User: What surface of the bacterial RS21-C6 protein does this nanobody cover?

Target sequence: MAHLKDKPTLTDLQQYMDAVCKERGWNTNNPLETFLLFSEEIGELAKAIRNHRGLYQEAAKANQKSVSIRQNLEEEFADVLGYILDLANQLDINLEQAFRDKEAVNEKREWS

Starting nanobody: QWQLVESGGGLVQAGGSLRLSCTASGFPVTSYGMGWYRQTAGNEREWVAFIFVYGLINYADSVKGRFTISRDNAKNTVYLQMNSLKPEDTAVYYCATARKFSPGKNSWGQGTPVTVSS

In silico complex, binder last:
Amino acid sequence: MAHLKDKPTLTDLQQYMDAVCKERGWNTNNPLETFLLFSEEIGELAKAIRNHRGLYQEAAKANQKSVSIRQNLEEEFADVLGYILDLANQLDINLEQAFRDKEAVNEKREWS
Amino acid sequence: QWQLVESGGGLVQAGGSLRLSCTASGFPVTSYGMGWYRQTAGNEREWVAFIFVYGLINYADSVKGRFTISRDNAKNTVYLQMNSLKPEDTAVYYCATARKFSPGKNSWGQGTPVTVSS
Repeated sequence: MAHLKDKPTLTDLQQYMDAVCKERGWNTNNPLETFLLFSEEIGELAKAIRNHRGLYQEAAKANQKSVSIRQNLEEEFADVLGYILDLANQLDINLEQAFRDKEAVNEKREWS
Repeated sequence: QWQLVESGGGLVQAGGSLRLSCTASGFPVTSYGMGWYRQTAGNEREWVAFIFVYGLINYADSVKGRFTISRDNAKNTVYLQMNSLKPEDTAVYYCATARKFSPGKNSWGQGTPVTVSS
């Protein structure tokens, strides 16, 4: 069973997700299907965010409902992140390095 | 409600064959990746075979050439044809969806036991 380090780096998260995918038989390079599933999960996150906004507007009415809604929101963020990690792994992208390289380019640009 | 029901397990002699079935209700089996997993006593569940939404198929090395995954859309069923069975194939076999990274959000069947005697 794959094990996640305490205080993992972004590279550690990618390595962990690669190991998890191997354990579940998802270690096949199929980024188009993975992207479609990711797109569905973004919709689930959007619904979780909308439910959170509804809870905020009705917060005085349902303490038990608010815990379930918050937990679901957290789970959808984790699932969306999992898909990003998996897509990066399938396309051989190091997310930390890609982010650093892009920030270096952005720092040379003029902002309005 | 999404449900998966496995069937077809049993006792078989080494070198024999079994066909496992996983019938889904509440969703089409073509909408998500579907997989077979197995678990021996005292061990973690291990992946066996997987069919992706667009038909790509992946097998664990230990079963390649012996096992075949397929699906029948009209019956909403996924199959695992197990040939040339060995005693080490003895396990409880589970089918599952691969919709969510969180295992608790995927649908799992109850399992079907397979025993391969030497």

Expert: It covers a target loop running from Gly25 to Asn30 and the helices around it. The loop offers the aromatic Trp26, while the helices supply Met17, Tyr83 and many acidic residues, including Glu41, Glu76 and Asp79. The binder's CDR2 lies along the loop and target Glu33, and its CDR3 reaches across the helices. Numbering is sequential along each chain and follows no antibody scheme. All structures and binding outcomes here are computed rather than measured, so they may be mistaken.

User: What does N58Q do in the first round?

Expert: Binder Asn58, in CDR2, hydrogen-bonds to target Asn27. With glutamine, predicted affinity falls relative to the starting design. The variant cannot be placed reliably on the target, but an extra methylene may push the amide past its partner.

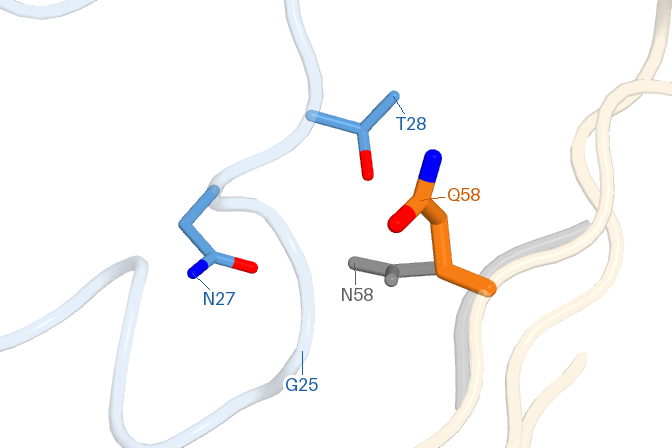
N58Q overlaid near target Gly25, Asn27 and Thr28, with the old side chain gray, the new one orange and target residues blue. The close-ups each come from a single predicted structure, whose polar contacts are dashed; some don't hold up in repeat predictions, and the text doesn't count them.

User: And N58Y?

Expert: This trades the same amide facing target Asn27 for a phenol ring. The variant comes out behind in the prediction. Its pose is uncertain, though tyrosine may be too bulky to reproduce the hydrogen bond.

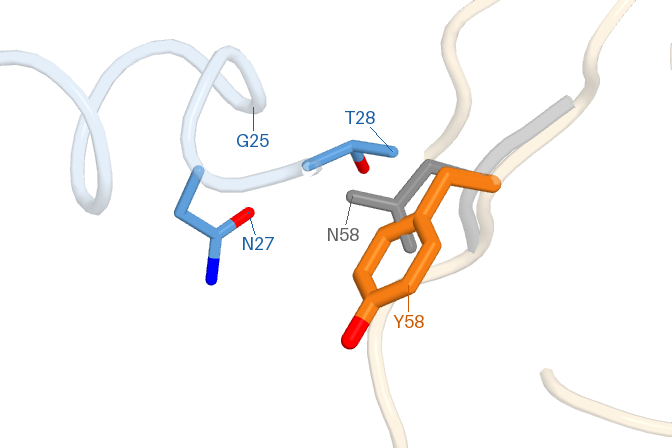
N58Y overlaid near target Gly25, Asn27 and Thr28.

User: What about G33E?

Expert: Binder Gly33, in CDR1, only grazes target Glu33. Predicted binding is essentially unchanged, so the starting design remains the current lead. The new glutamate rests against target Trp26 but sits near the like charge of target Glu33. Binder Phe52 also loses contact with that residue, and binder Arg99 loses its salt bridge to target Glu44. Gains and costs plausibly cancel.

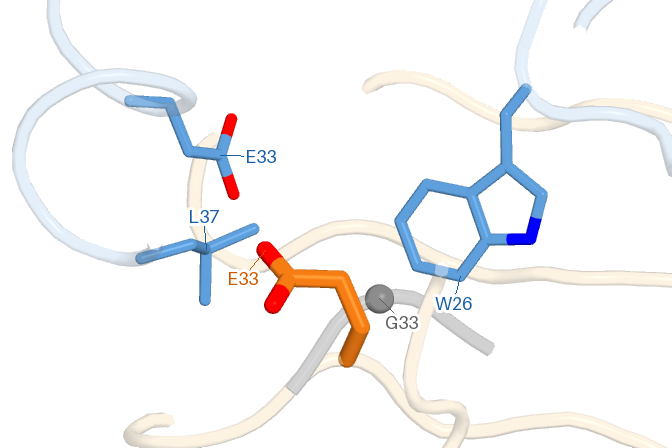
G33E with target Trp26, Glu33 and Leu37.

User: How does N58L fare?

Expert: Leucine is close in size to the asparagine that bonds to target Asn27, but nonpolar. It underperforms in silico. No dependable pose emerges, although the result suggests that size cannot stand in for hydrogen bonding.

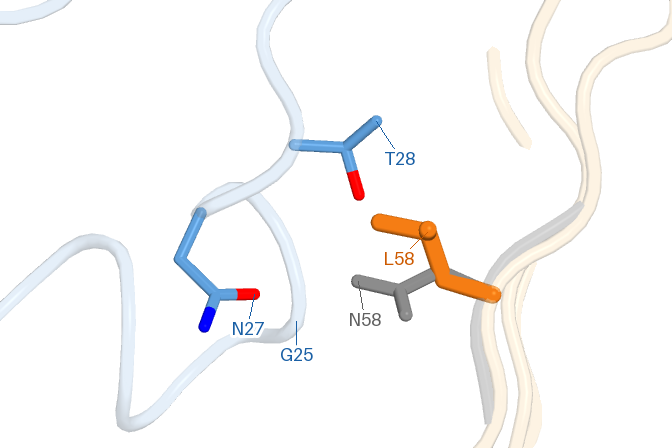
N58L overlaid near target Gly25, Asn27 and Thr28.

User: What happens with F52K?

Expert: Binder Phe52, in CDR2, lies against target Thr28 and Glu33. The lysine variant is predicted to bind worse. Its placement is unclear, but any attraction to target Glu33 probably fails to repay the loss of the flat ring.

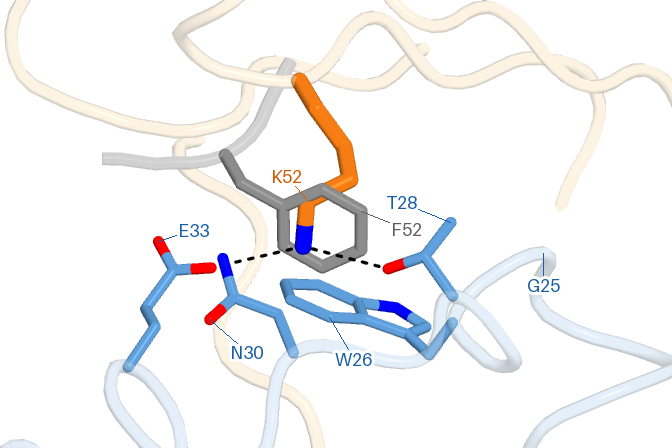
F52K with target Trp26, Thr28 and Glu33.

User: And N58M?

Expert: A flexible, nonpolar chain replaces the binder's hydrogen-bond partner for target Asn27. Predicted binding is reduced. There is no trustworthy pose to inspect, but flexibility presumably cannot make up for the missing amide.

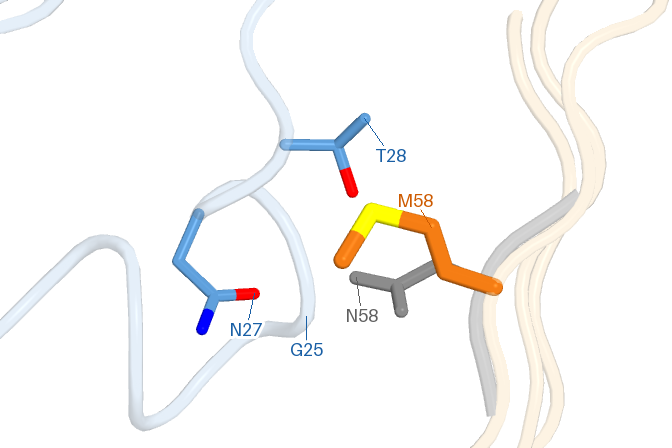
N58M overlaid near target Gly25, Asn27 and Thr28.

User: What about N58S?

Expert: Serine keeps a polar group where asparagine meets target Asn27, on a shorter side chain. Predicted affinity falls, and the current lead keeps Asn58. The pose is again unresolved. Taken together, the substitutions here suggest that both the amide and its exact reach matter.

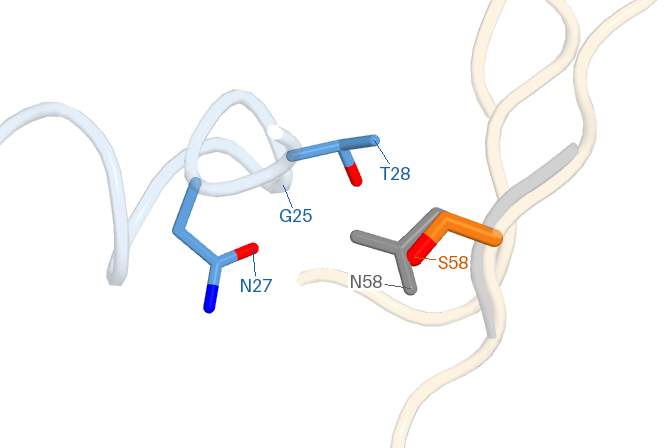
N58S overlaid near target Gly25, Asn27 and Thr28.

User: What does Y54N do?

Expert: Binder Tyr54, in CDR2, leans on target Glu33 and Leu36, and its backbone hydrogen-bonds to that glutamate. Asparagine comes out behind in the prediction. Its contacts cannot be assigned with confidence, but a small polar group would probably cover less of this helix than the ring does.

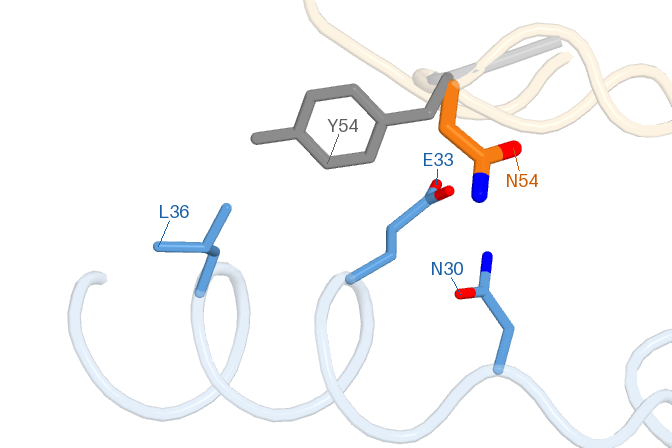
Y54N overlaid near target Asn30, Glu33 and Leu36.

User: How about P103E?

Expert: Binder Pro103, in CDR3, just brushes target Arg24. Predicted affinity stays about level, and the substitution is not kept. The glutamate finds no lasting partner, while salt bridges disappear from binder Arg99 to target Glu40 and Glu44, and from binder Lys105 to target Glu76. Those particular pairings may contribute little.

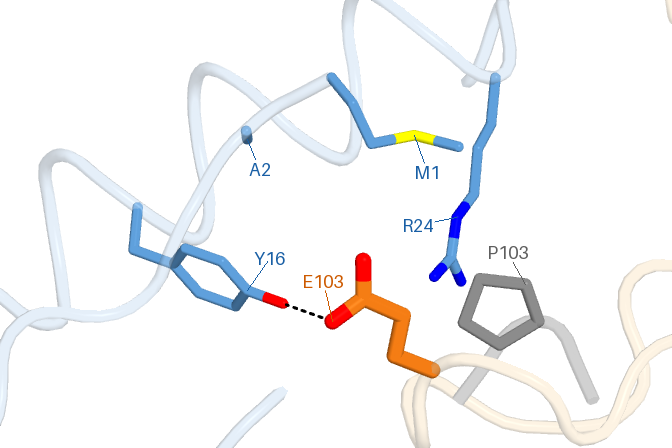
P103E overlaid near target Met1, Ala2, Tyr16 and Arg24.

User: What does the round with G33I show?

Expert: A branched hydrophobic residue replaces the binder glycine that skims target Glu33. Predicted affinity rises, and this becomes the current lead. Binder Ile33 settles against target Trp26, although binder Phe101 loses that contact and binder Arg99 loses its bridge to target Glu40. Glutamate also reaches Trp26, so the likely advantage is added packing without charge repulsion.

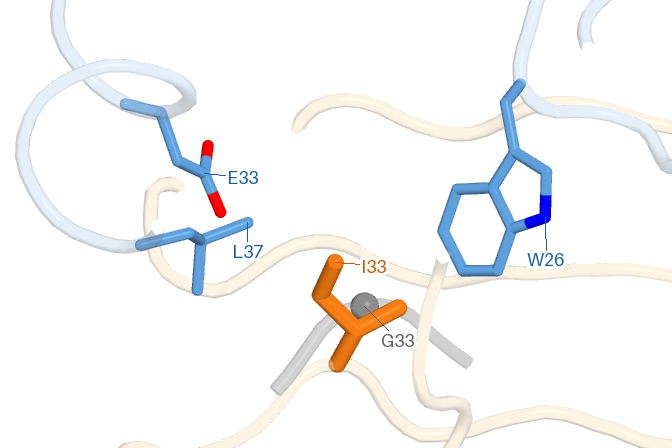
G33I with target Trp26, Glu33 and Leu37.

User: And Y54H on that background?

Expert: In the current lead, binder Tyr54 rests on target Glu33 and Leu36. With histidine, predicted binding is reduced. The smaller ring keeps Glu33 but misses Leu36, and binder Asn58 and Phe101 lose contact with target Thr28 and Asp86, respectively. As with asparagine, tyrosine's broader surface seems to be missed.

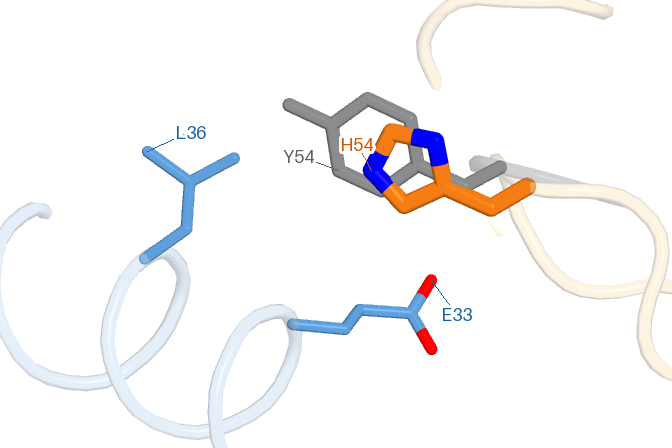
Y54H with target Glu33 and Leu36.

User: What about K105R?

Expert: Binder Lys105, in CDR3, forms a salt bridge with target Glu76. Arginine underperforms in silico. It keeps that bridge, adds one to target Glu75 and hydrogen-bonds to target Asn72, while binder Phe101 slips away from target Asp86. The contacts do not clearly explain the result, a reminder that extra polar links need not improve a prediction.

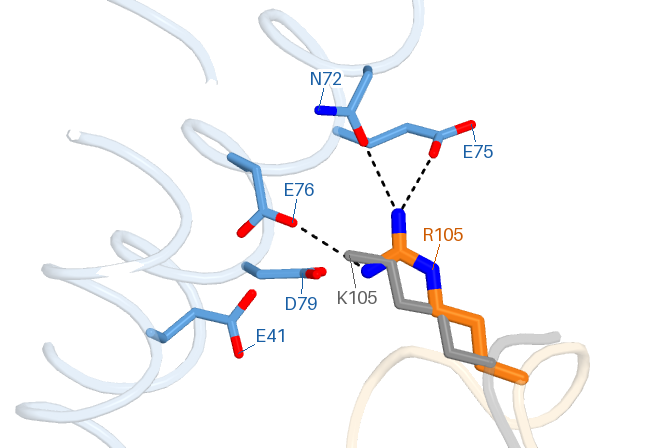
K105R with target Asn72, Glu75 and Glu76.

User: How does A98V fare?

Expert: Binder Ala98, in CDR3, sits against target Trp26. The valine variant outperforms the current lead in silico and replaces it, retaining G33I. Valine itself hardly meets Trp26. However, binder Ile33 shifts from target Trp26 to Leu37, the backbone of binder Tyr54 bonds to target Glu33, and binder Asn58 trades contact with target Thr28 for a bond to the Asn27 backbone. The benefit may be indirect, through reseating of the binder's loops.

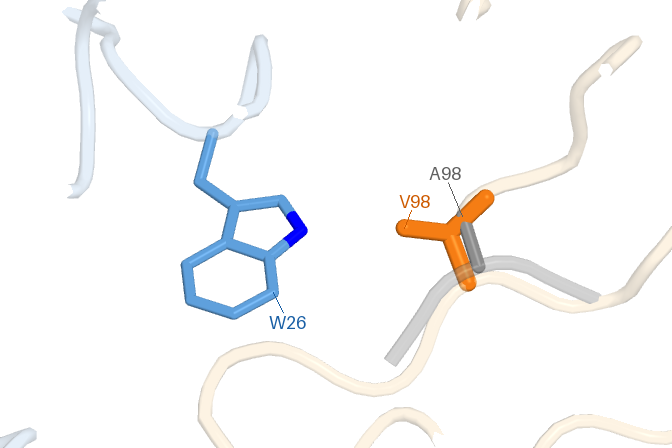
A98V with target Trp26.

User: What does F52K do in this setting?

Expert: Binder Phe52 now touches target Trp26 as well as Thr28 and Glu33. Predicted affinity falls sharply, so phenylalanine stays. The variant has no reliable placement. The ring's wider role in this lead may explain why removing it costs more than before.

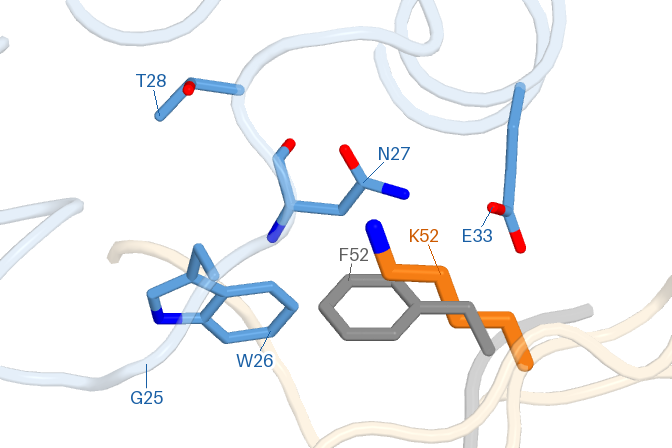
F52K with target Gly25, Trp26, Asn27, Thr28 and Glu33.

User: And L56S?

Expert: Binder Leu56, in CDR2, makes only glancing contact with target Thr28 and Asn30. Predicted binding is improved, and L56S joins G33I and A98V in the current lead. Serine merely brushes Thr28, and binder Tyr54 loses contact with target Leu36, so no new interaction accounts for the gain. A small polar residue may suit this polar edge better than a poorly buried leucine.

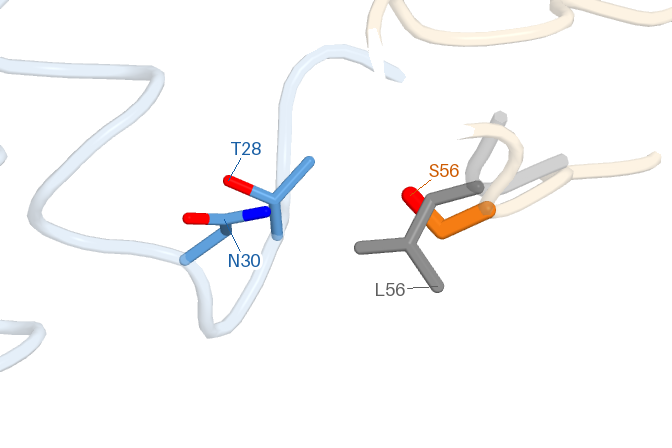
L56S with target Thr28 and Asn30.

User: What happens with F101I?

Expert: Binder Phe101, in CDR3, nestles among target Met17, Cys21, Trp26, Gly82, Tyr83 and Asp86. The isoleucine variant is predicted to bind worse. It picks up target Asp79 but loses Cys21 and Asp86, while binder Ile33 and Lys100 part from target Leu37 and Tyr83, respectively. Isoleucine probably fills this pocket less completely than the ring.

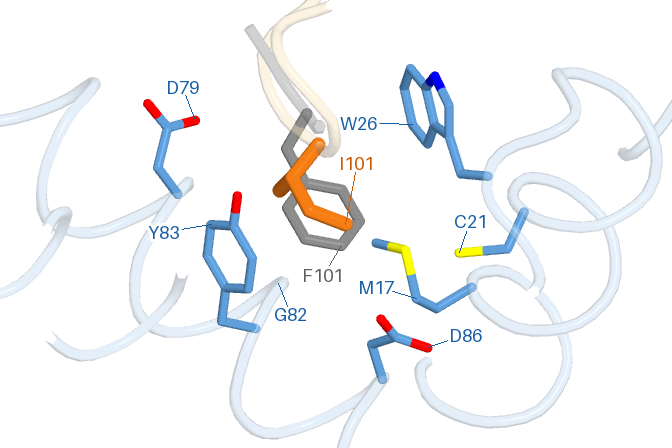
F101I with target Met17, Cys21, Trp26, Asp79, Tyr83 and Asp86.

User: What about S102T?

Expert: Binder Ser102, in CDR3, hydrogen-bonds to target Asp79. Threonine comes out behind in the prediction. The bond survives and binder Tyr54 regains target Leu36, but binder Ile33 leaves target Leu37, and binder Lys105 loses its bridges to target Glu41 and Asp79. The added methyl may nudge CDR3 out of position.

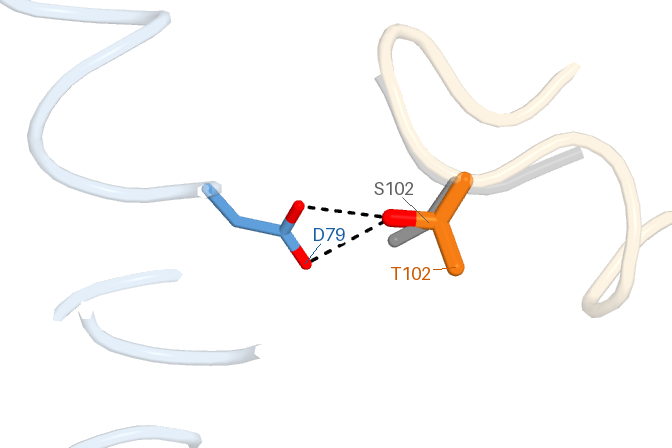
S102T with target Asp79.

User: Which design ranks highest overall?

Expert: The variant carrying G33I, L56S and A98V does. It is predicted to bind far better than the starting design, with moderate confidence in the modelled interface.

Its sequence: QWQLVESGGGLVQAGGSLRLSCTASGFPVTSYIMGWYRQTAGNEREWVAFIFVYGSINYADSVKGRFTISRDNAKNTVYLQMNSLKPEDTAVYYCATVRKFSPGKNSWGQGTPVTVSS

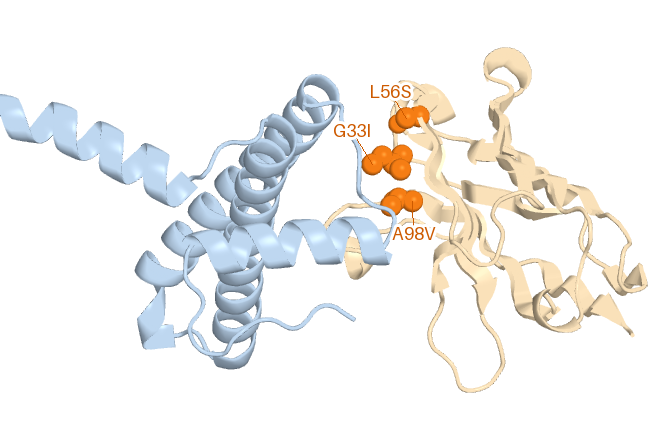
The whole complex, with the target pale blue, the binder pale orange and the G33I, L56S and A98V side chains as orange spheres.

User: So what does this target want from a binder?

Expert: The predictions favor aromatic packing around the target's Trp26 loop and neighboring helices. Binder Phe101 fills the pocket by target Met17 and Tyr83, binder Phe52 spans target Trp26, Thr28 and Glu33, and binder Tyr54 also covers that glutamate. Binder Trp47 and Phe50 line the loop too, though no substitution tests them.

The favored polar contacts look precise: asparagine at binder position 58 for target Asn27, and serine at 102 for target Asp79. Binder Arg99, Lys100 and Lys105 meet the acidic helices with positive charge, and lysine is preferred to arginine at 105. Around this core, the predictions favor hydrophobic isoleucine at 33, valine at 98 and a small polar serine at 56.

They argue against replacing Asn58, putting lysine at 52, shrinking the side chains at 54 or 101, or adding a branch at 102. Glutamate at 33 or 103 brings no predicted benefit against this already acidic surface.